# Side-chain swaps in a minibinder against a RecJ OB domain-containing protein

The target was a RecJ OB domain-containing protein from a Bacteroidota bacterium, possibly a single domain of it: MDDQNQIVLRDNHGSETCLVVDSAVPVSSHQLELADLIDSLEPVIELIPQYREFSVPGEKSRGLYLGTTVITKKTEDGAVFLTAVQWLEKPHLWLNAGVTLVRALESIEPNSAIEIEFLGLKGRVKLYQVRLLA

The starting design was a 90-residue minibinder: MTKLELLEKIADLVDKFMDKNKEVKDIDIMIVEFSEDKIILGFGIETKYGFVEEQIKAEGDEIIYEAPEGGYLEEIKEDIKEEIKKYREQ

In silico complex, binder last:
Amino acid sequence: MDDQNQIVLRDNHGSETCLVVDSAVPVSSHQLELADLIDSLEPVIELIPQYREFSVPGEKSRGLYLGTTVITKKTEDGAVFLTAVQWLEKPHLWLNAGVTLVRALESIEPNSAIEIEFLGLKGRVKLYQVRLLA
Amino acid sequence: MTKLELLEKIADLVDKFMDKNKEVKDIDIMIVEFSEDKIILGFGIETKYGFVEEQIKAEGDEIIYEAPEGGYLEEIKEDIKEEIKKYREQ
């Protein structure tokens, strides 16, 4: 009877807690090798898409256009579904649902290089430019 | 006249239009294309009813306004077209 799955935890006040680990996921030698290498790895991409807003004149975003998607905006009157464009500017996965940007990019092939620039304000009017990069 | 000067003149027309139109909350301008052969400007219009996109396209000898039925920029479209025409003919 060689089943030792107890862990004894002791705090600074002398209290002990015994934890019983009834099931543990086996660890393969391959998983151990990967764990040893983790500190040498670099992040590839953030897994959660973020909405990209522009506020500083001259601000640019350059990335790989991934096509359109649908996002949900909650309002007082319920959910509104919006078409958004998506692009990868490593490590960020960007979204934007501005109607002019969506219209400009909806017919462009995914995997195209794009640049979005906020040019600034004239009065109350925001000025943007989108470019296809070659 | 420079590209920036043209855009500023068009923005001024749009800004003045917003003063006169109670349904419009905000208008953004997107440069979709800007070359010797072709200019495409997108106008993102926020209204109390939602967002609408309208465009002005200059290609060849034609300058075309594209909008849903009863477009918001209909009133100022000819002023905008005139500024684009002046820019292209300089």

All structures and binding changes described here were predicted by computation, and none was observed experimentally.

The target site comprised a helical patch (Val99, Thr100, Leu101, Arg103 and Ala104), strand residues (Leu119, Lys122 and Val125 to Val130) and a loop (Gly123 and Arg124). The binder's first strand paired with the target backbone at Lys126, Tyr128 and Val130, its first helix lay against Lys122, Arg124 and Val125, and its third strand faced the helical patch. Each variant was built on and compared with the reference, the best design up to that point.

## 1. D15Y

Asp15, in the binder's first helix, made a salt bridge and a backbone hydrogen bond with target Arg124. With tyrosine in its place, predicted binding was greatly reduced. The complex could not be modelled reliably, so the new contacts were unknown, but a bulky aromatic ring may have fitted poorly against the loop.

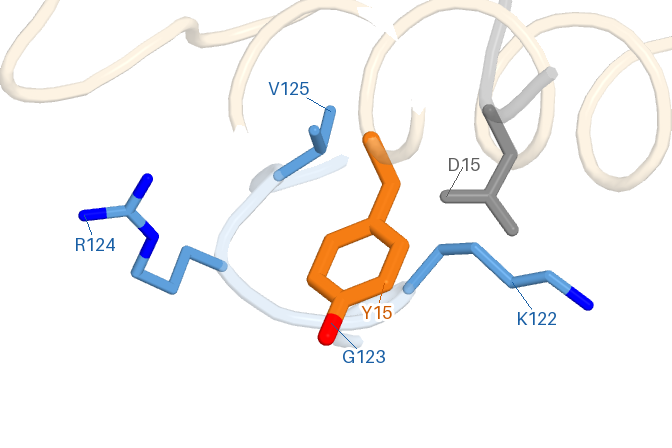
D15Y beside target Lys122 to Val125, with the old side chain in gray, the new one in orange and target residues in blue. Dashes in these pictures mark polar contacts in a single prediction; a bond that most other predictions lack is treated as absent in the text.

## 2. G42I+F43Y

Gly42 and Phe43, in the binder's second strand, only grazed target Thr100. The predicted effect of swapping both was strongly negative. Ile42 reached target Thr100, Arg103 and Ala104, Tyr43 stayed peripheral, and binder Glu53 lost contact with Thr100. The branched isoleucine may have crowded Glu53, or the tyrosine hydroxyl may have disturbed the binder's fold; the two swaps could not be separated.

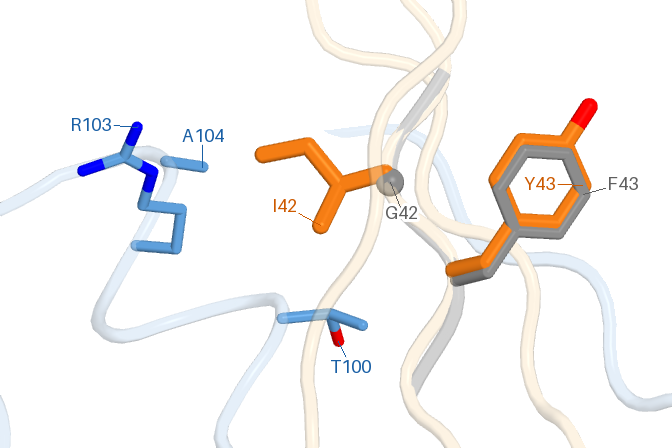
G42I+F43Y with target Thr100, Arg103 and Ala104.

## 3. D15E

Binder Asp15, the salt-bridge partner of target Arg124, was lengthened by one methylene group. This variant was expected to be a stronger binder and became the reference. Glu15 hydrogen-bonded to the backbone of Arg124 and lay against that residue, although the salt bridge was gone. The longer side chain probably offered a better fit to the loop.

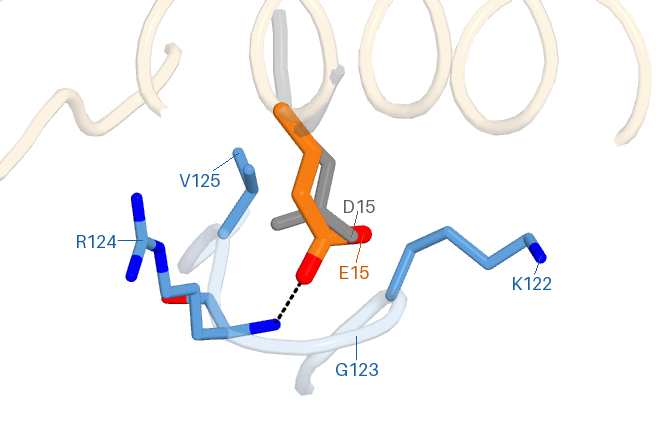
D15E with target Lys122, Gly123, Arg124 and Val125.

## 4. E53V

Glu53, in the binder's third strand, touched target Val99, Thr100 and Arg103 and formed a salt bridge with the arginine. Valine reduced predicted binding sharply, leaving no dependable model of the complex. The short, uncharged side chain presumably gave up the salt bridge and some surface coverage, with nothing nearby to compensate.

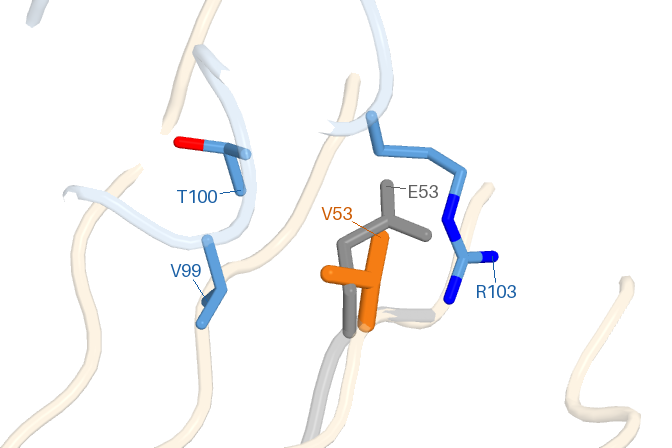
E53V with target Val99, Thr100 and Arg103.

## 5. I29L+E53V

Binder Ile29 rested against target Val125 and Leu127 and made backbone hydrogen bonds with Lys126 and Tyr128. Its swap to leucine was combined with valine at Glu53, the partner of target Arg103. The variant was expected to be a much weaker binder, and its placement was uncertain. Since E53V alone had done similar damage, little could be concluded about Leu29.

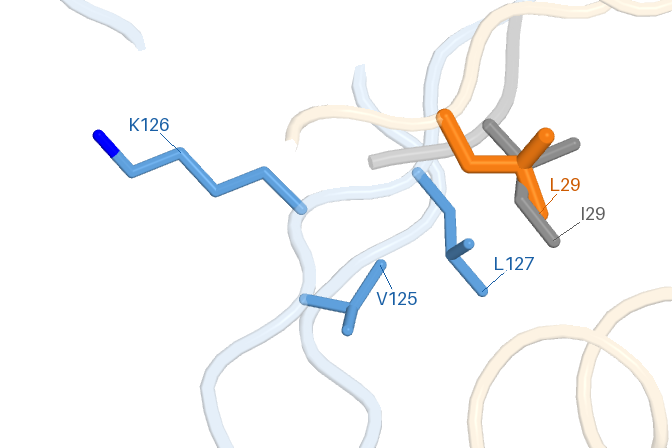
I29L with target Val125, Lys126 and Leu127.

## 6. V32K+E53V

Val32, in the binder's first strand, lay next to target Ala104, while binder Glu53 paired with target Arg103. With lysine and valine in these positions, the predicted effect was again strongly negative. No reliable arrangement emerged. Lysine evidently did not make up for E53V, but its own cost could not be judged.

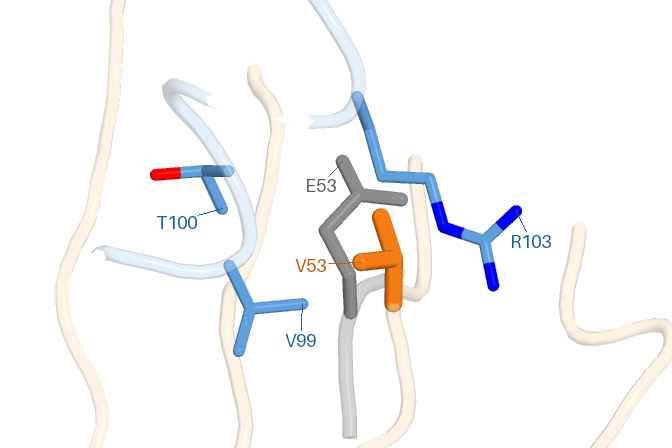
E53V with target Val99, Thr100 and Arg103.

## 7. K16E

Lys16, in the binder's first helix, had no persistent contact with the target. Reversing its charge left predicted binding essentially unchanged, and the reference was retained. Glu16 also stayed clear of the target, suggesting that charge mattered little at this position.

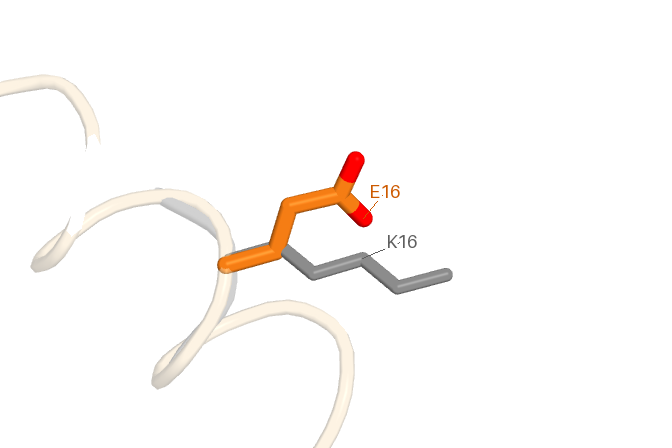
K16E, with no target residue close enough to be drawn.

## 8. D12G+E15K

Binder Asp12 formed a salt bridge with target Lys122, and binder Glu15 held the backbone of target Arg124. Predicted binding fell steeply when they became glycine and lysine. The model could not settle on a bound position. Lys15 may have been repelled by the basic loop, and glycine may have loosened the helix, but neither swap was tested alone.

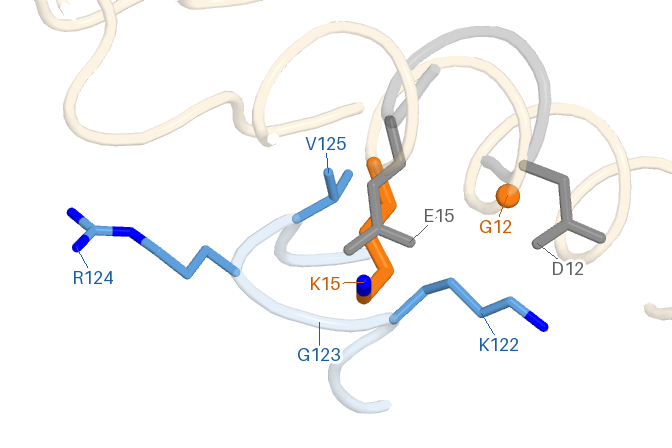
D12G+E15K with target Lys122, Gly123, Arg124 and Val125.

## 9. G42L+E53V

Binder Gly42 scarcely reached target Thr100, whereas binder Glu53 touched Val99 and Thr100 and formed a salt bridge with Arg103. The predicted effect of the pair was positive, and this variant became the reference, carrying Glu15 with it.

Leu42 covered target Thr100, Arg103 and Ala104, Val53 met Val99 and Arg103, and binder Lys57 was no longer close to the like-charged Arg103. Because E53V alone had been harmful, the gain depended on adding Leu42. The leucine probably filled the space above the glycine and formed a nonpolar surface with Val53 that outweighed the lost salt bridge. Whether it would have helped beside Glu53 was not tested.

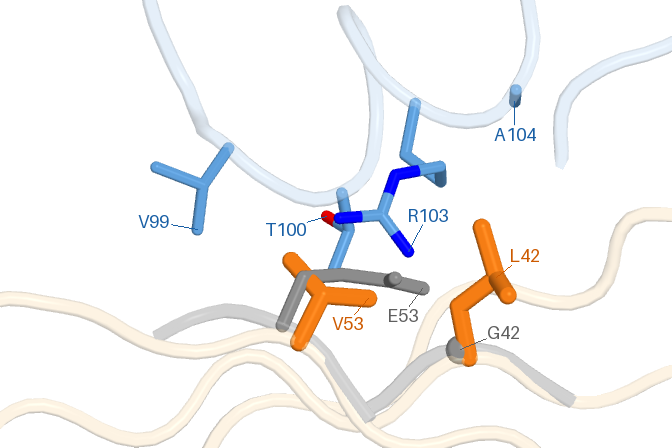
G42L+E53V with target Val99, Thr100, Arg103 and Ala104.

## 10. E15D+I27K

Binder Glu15 lay along target Arg124 and bonded to its backbone, while Ile27, in the first strand, brushed target Val125 and Lys126. The double swap was expected to give a weaker binder. Yet Asp15 recovered the Arg124 salt bridge, Lys27 made a backbone hydrogen bond with Lys126, and binder Asp28 and Val53 gained contact with target Thr100. These additions did not explain the decline, although it agreed with the earlier preference for glutamate at position 15.

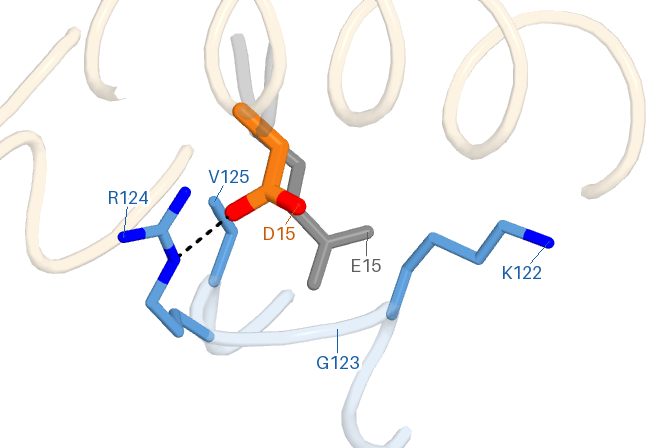
E15D with target Lys122, Gly123, Arg124 and Val125.

## 11. A11E+I29E

Binder Ala11 sat against target Lys122 and Val125, and binder Ile29 against Val125 and Leu127 within the paired strand. Glutamate at both positions greatly reduced predicted binding, and no trustworthy complex was obtained. Burying charge against the nonpolar Val125 and Leu127 was a likely cause, though either swap could have been responsible.

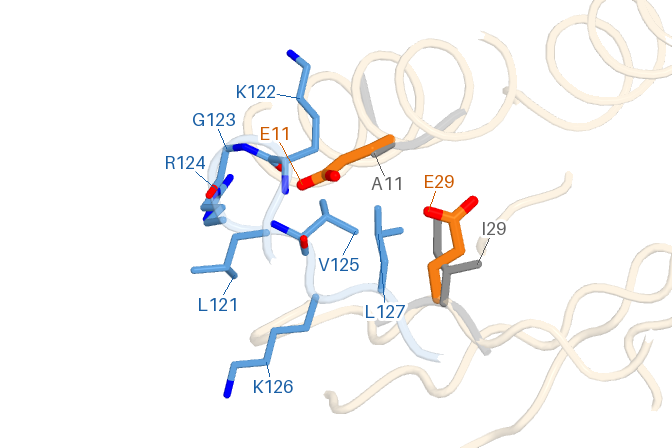
A11E+I29E laid onto the earlier design's pose, with target Leu121 to Leu127.

## 12. M18T

Met18, in the binder's first helix, leaned on target Arg124. Threonine had no appreciable predicted effect and was not carried forward. Thr18 only skimmed the arginine, and binder Val14 lost contact with target Val125, so these interactions apparently contributed little.

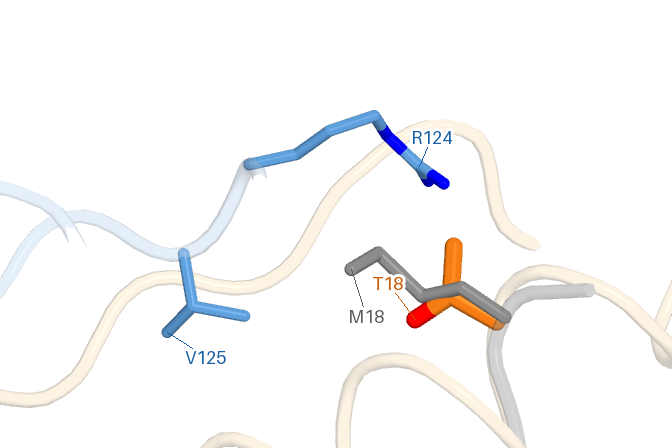
M18T with target Arg124 and Val125.

## 13. K25G+M30E

In the binder's first strand, Lys25 lightly touched target Arg124, while Met30 nestled among target Thr100, Leu101, Tyr128, Gln129 and Val130. With glycine and glutamate there, the variant was expected to be a far weaker binder. Gly25 made no lasting contact, and binder Glu15 no longer lay against Arg124. Glu30 hydrogen-bonded to Thr100 and the backbone of Leu101, but these bonds probably did not repay the burial of a charge in a largely nonpolar pocket. Added flexibility at Gly25 may also have contributed.

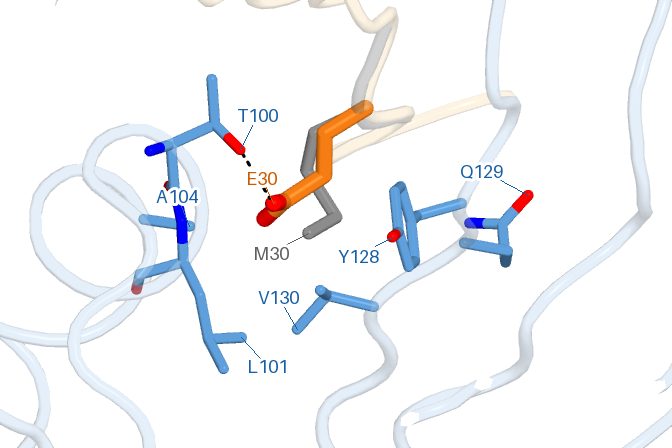
M30E with target Thr100, Leu101, Ala104 and Tyr128 to Val130.

## 14. E8R

Glu8, in the binder's first helix, touched target Lys122 without forming a salt bridge. Predicted binding was about the same with arginine, so the reference stood. Arg8 kept the contact, which suggested that it relied on the side chain's aliphatic stem more than on its charge.

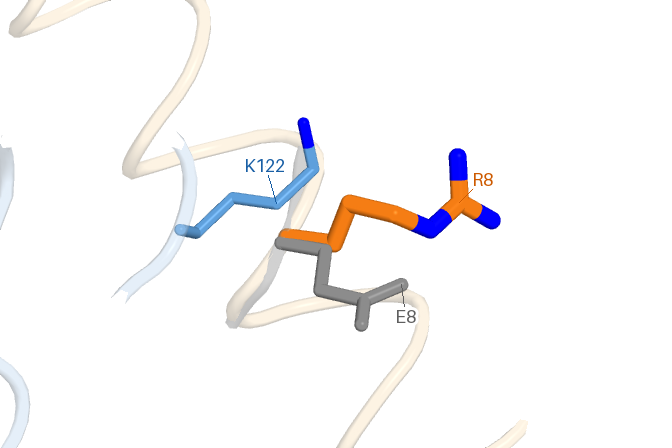
E8R with target Lys122.

## 15. M30Q+V32M

Binder Met30 filled the pocket between the target's helical patch and Tyr128 to Val130, and binder Val32 by now only grazed target Ala104 and Val130. The predicted effect of glutamine and methionine was strongly negative. Gln30 hydrogen-bonded to Thr100 and to the backbone of Thr100 and Leu101, but fitted less closely against Leu101 and Gln129. Met32 remained marginal, and binder Glu15 again lost its close fit with target Arg124. Together with variant 13, this suggested that the pocket disfavored even uncharged polar groups, although both variants carried a second swap.

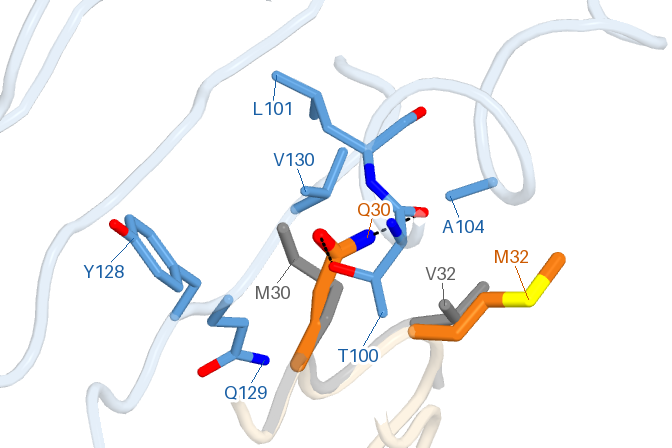
M30Q+V32M with target Thr100, Leu101, Ala104 and Tyr128 to Val130.

## 16. D12Y+E15Q

Binder Asp12 was paired with target Lys122, and binder Glu15 with the backbone of target Arg124. Replacing both acids left predicted binding practically unchanged, and neither swap was kept. Tyr12 made no steady contact, whereas Gln15 reproduced the interactions of glutamate. The Lys122 salt bridge therefore seemed dispensable, and position 15 appeared to depend on length and hydrogen bonding more than on negative charge.

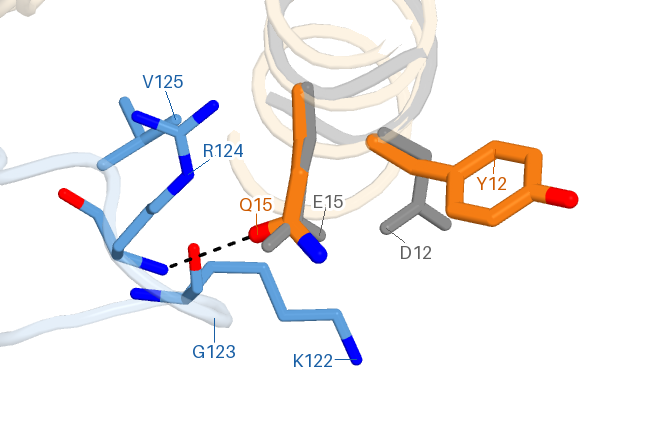
D12Y+E15Q with target Lys122, Gly123, Arg124 and Val125.

## The final design and what the target favored

The best design overall was variant 9, carrying D15E+G42L+E53V: MTKLELLEKIADLVEKFMDKNKEVKDIDIMIVEFSEDKIILLFGIETKYGFVVEQIKAEGDEIIYEAPEGGYLEEIKEDIKEEIKKYREQ

It was expected to be a much stronger binder than the starting design, and its interface was modelled with confidence.

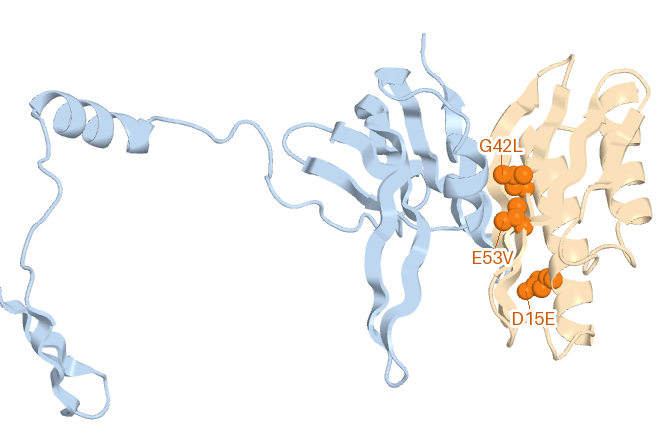
The whole final complex, with the target in pale blue, the binder in pale orange and side chains that differ from the start as orange spheres.

The predictions favored a nonpolar core built around the strand pairing of binder Ile29 and Ile31 with the target backbone. Ile29 covered target Val125 and Leu127, with binder Ala11 also against Val125, while Met30 filled the pocket lined by target Thr100, Leu101, Tyr128 and Val130. Variants that put charged or polar side chains at these positions fared badly, even when they gained hydrogen bonds, though all involved paired swaps.

Over the target's helical patch, the predictions favored binder Leu42 and Val53 together, alongside Phe51. Valine at 53 with glycine still at 42 was a combination to avoid, as was Ile42 with Tyr43.

At the target's Arg124 loop, they favored a side chain of glutamate or glutamine length at binder position 15, able to hydrogen-bond to the backbone. Aspartate was less suitable, and tyrosine, or lysine accompanied by Gly12, was strongly disfavored. Binder positions 8, 12, 16 and 18 tolerated some change. Overall, close nonpolar fit and backbone hydrogen bonds appeared to matter more to predicted binding than additional salt bridges.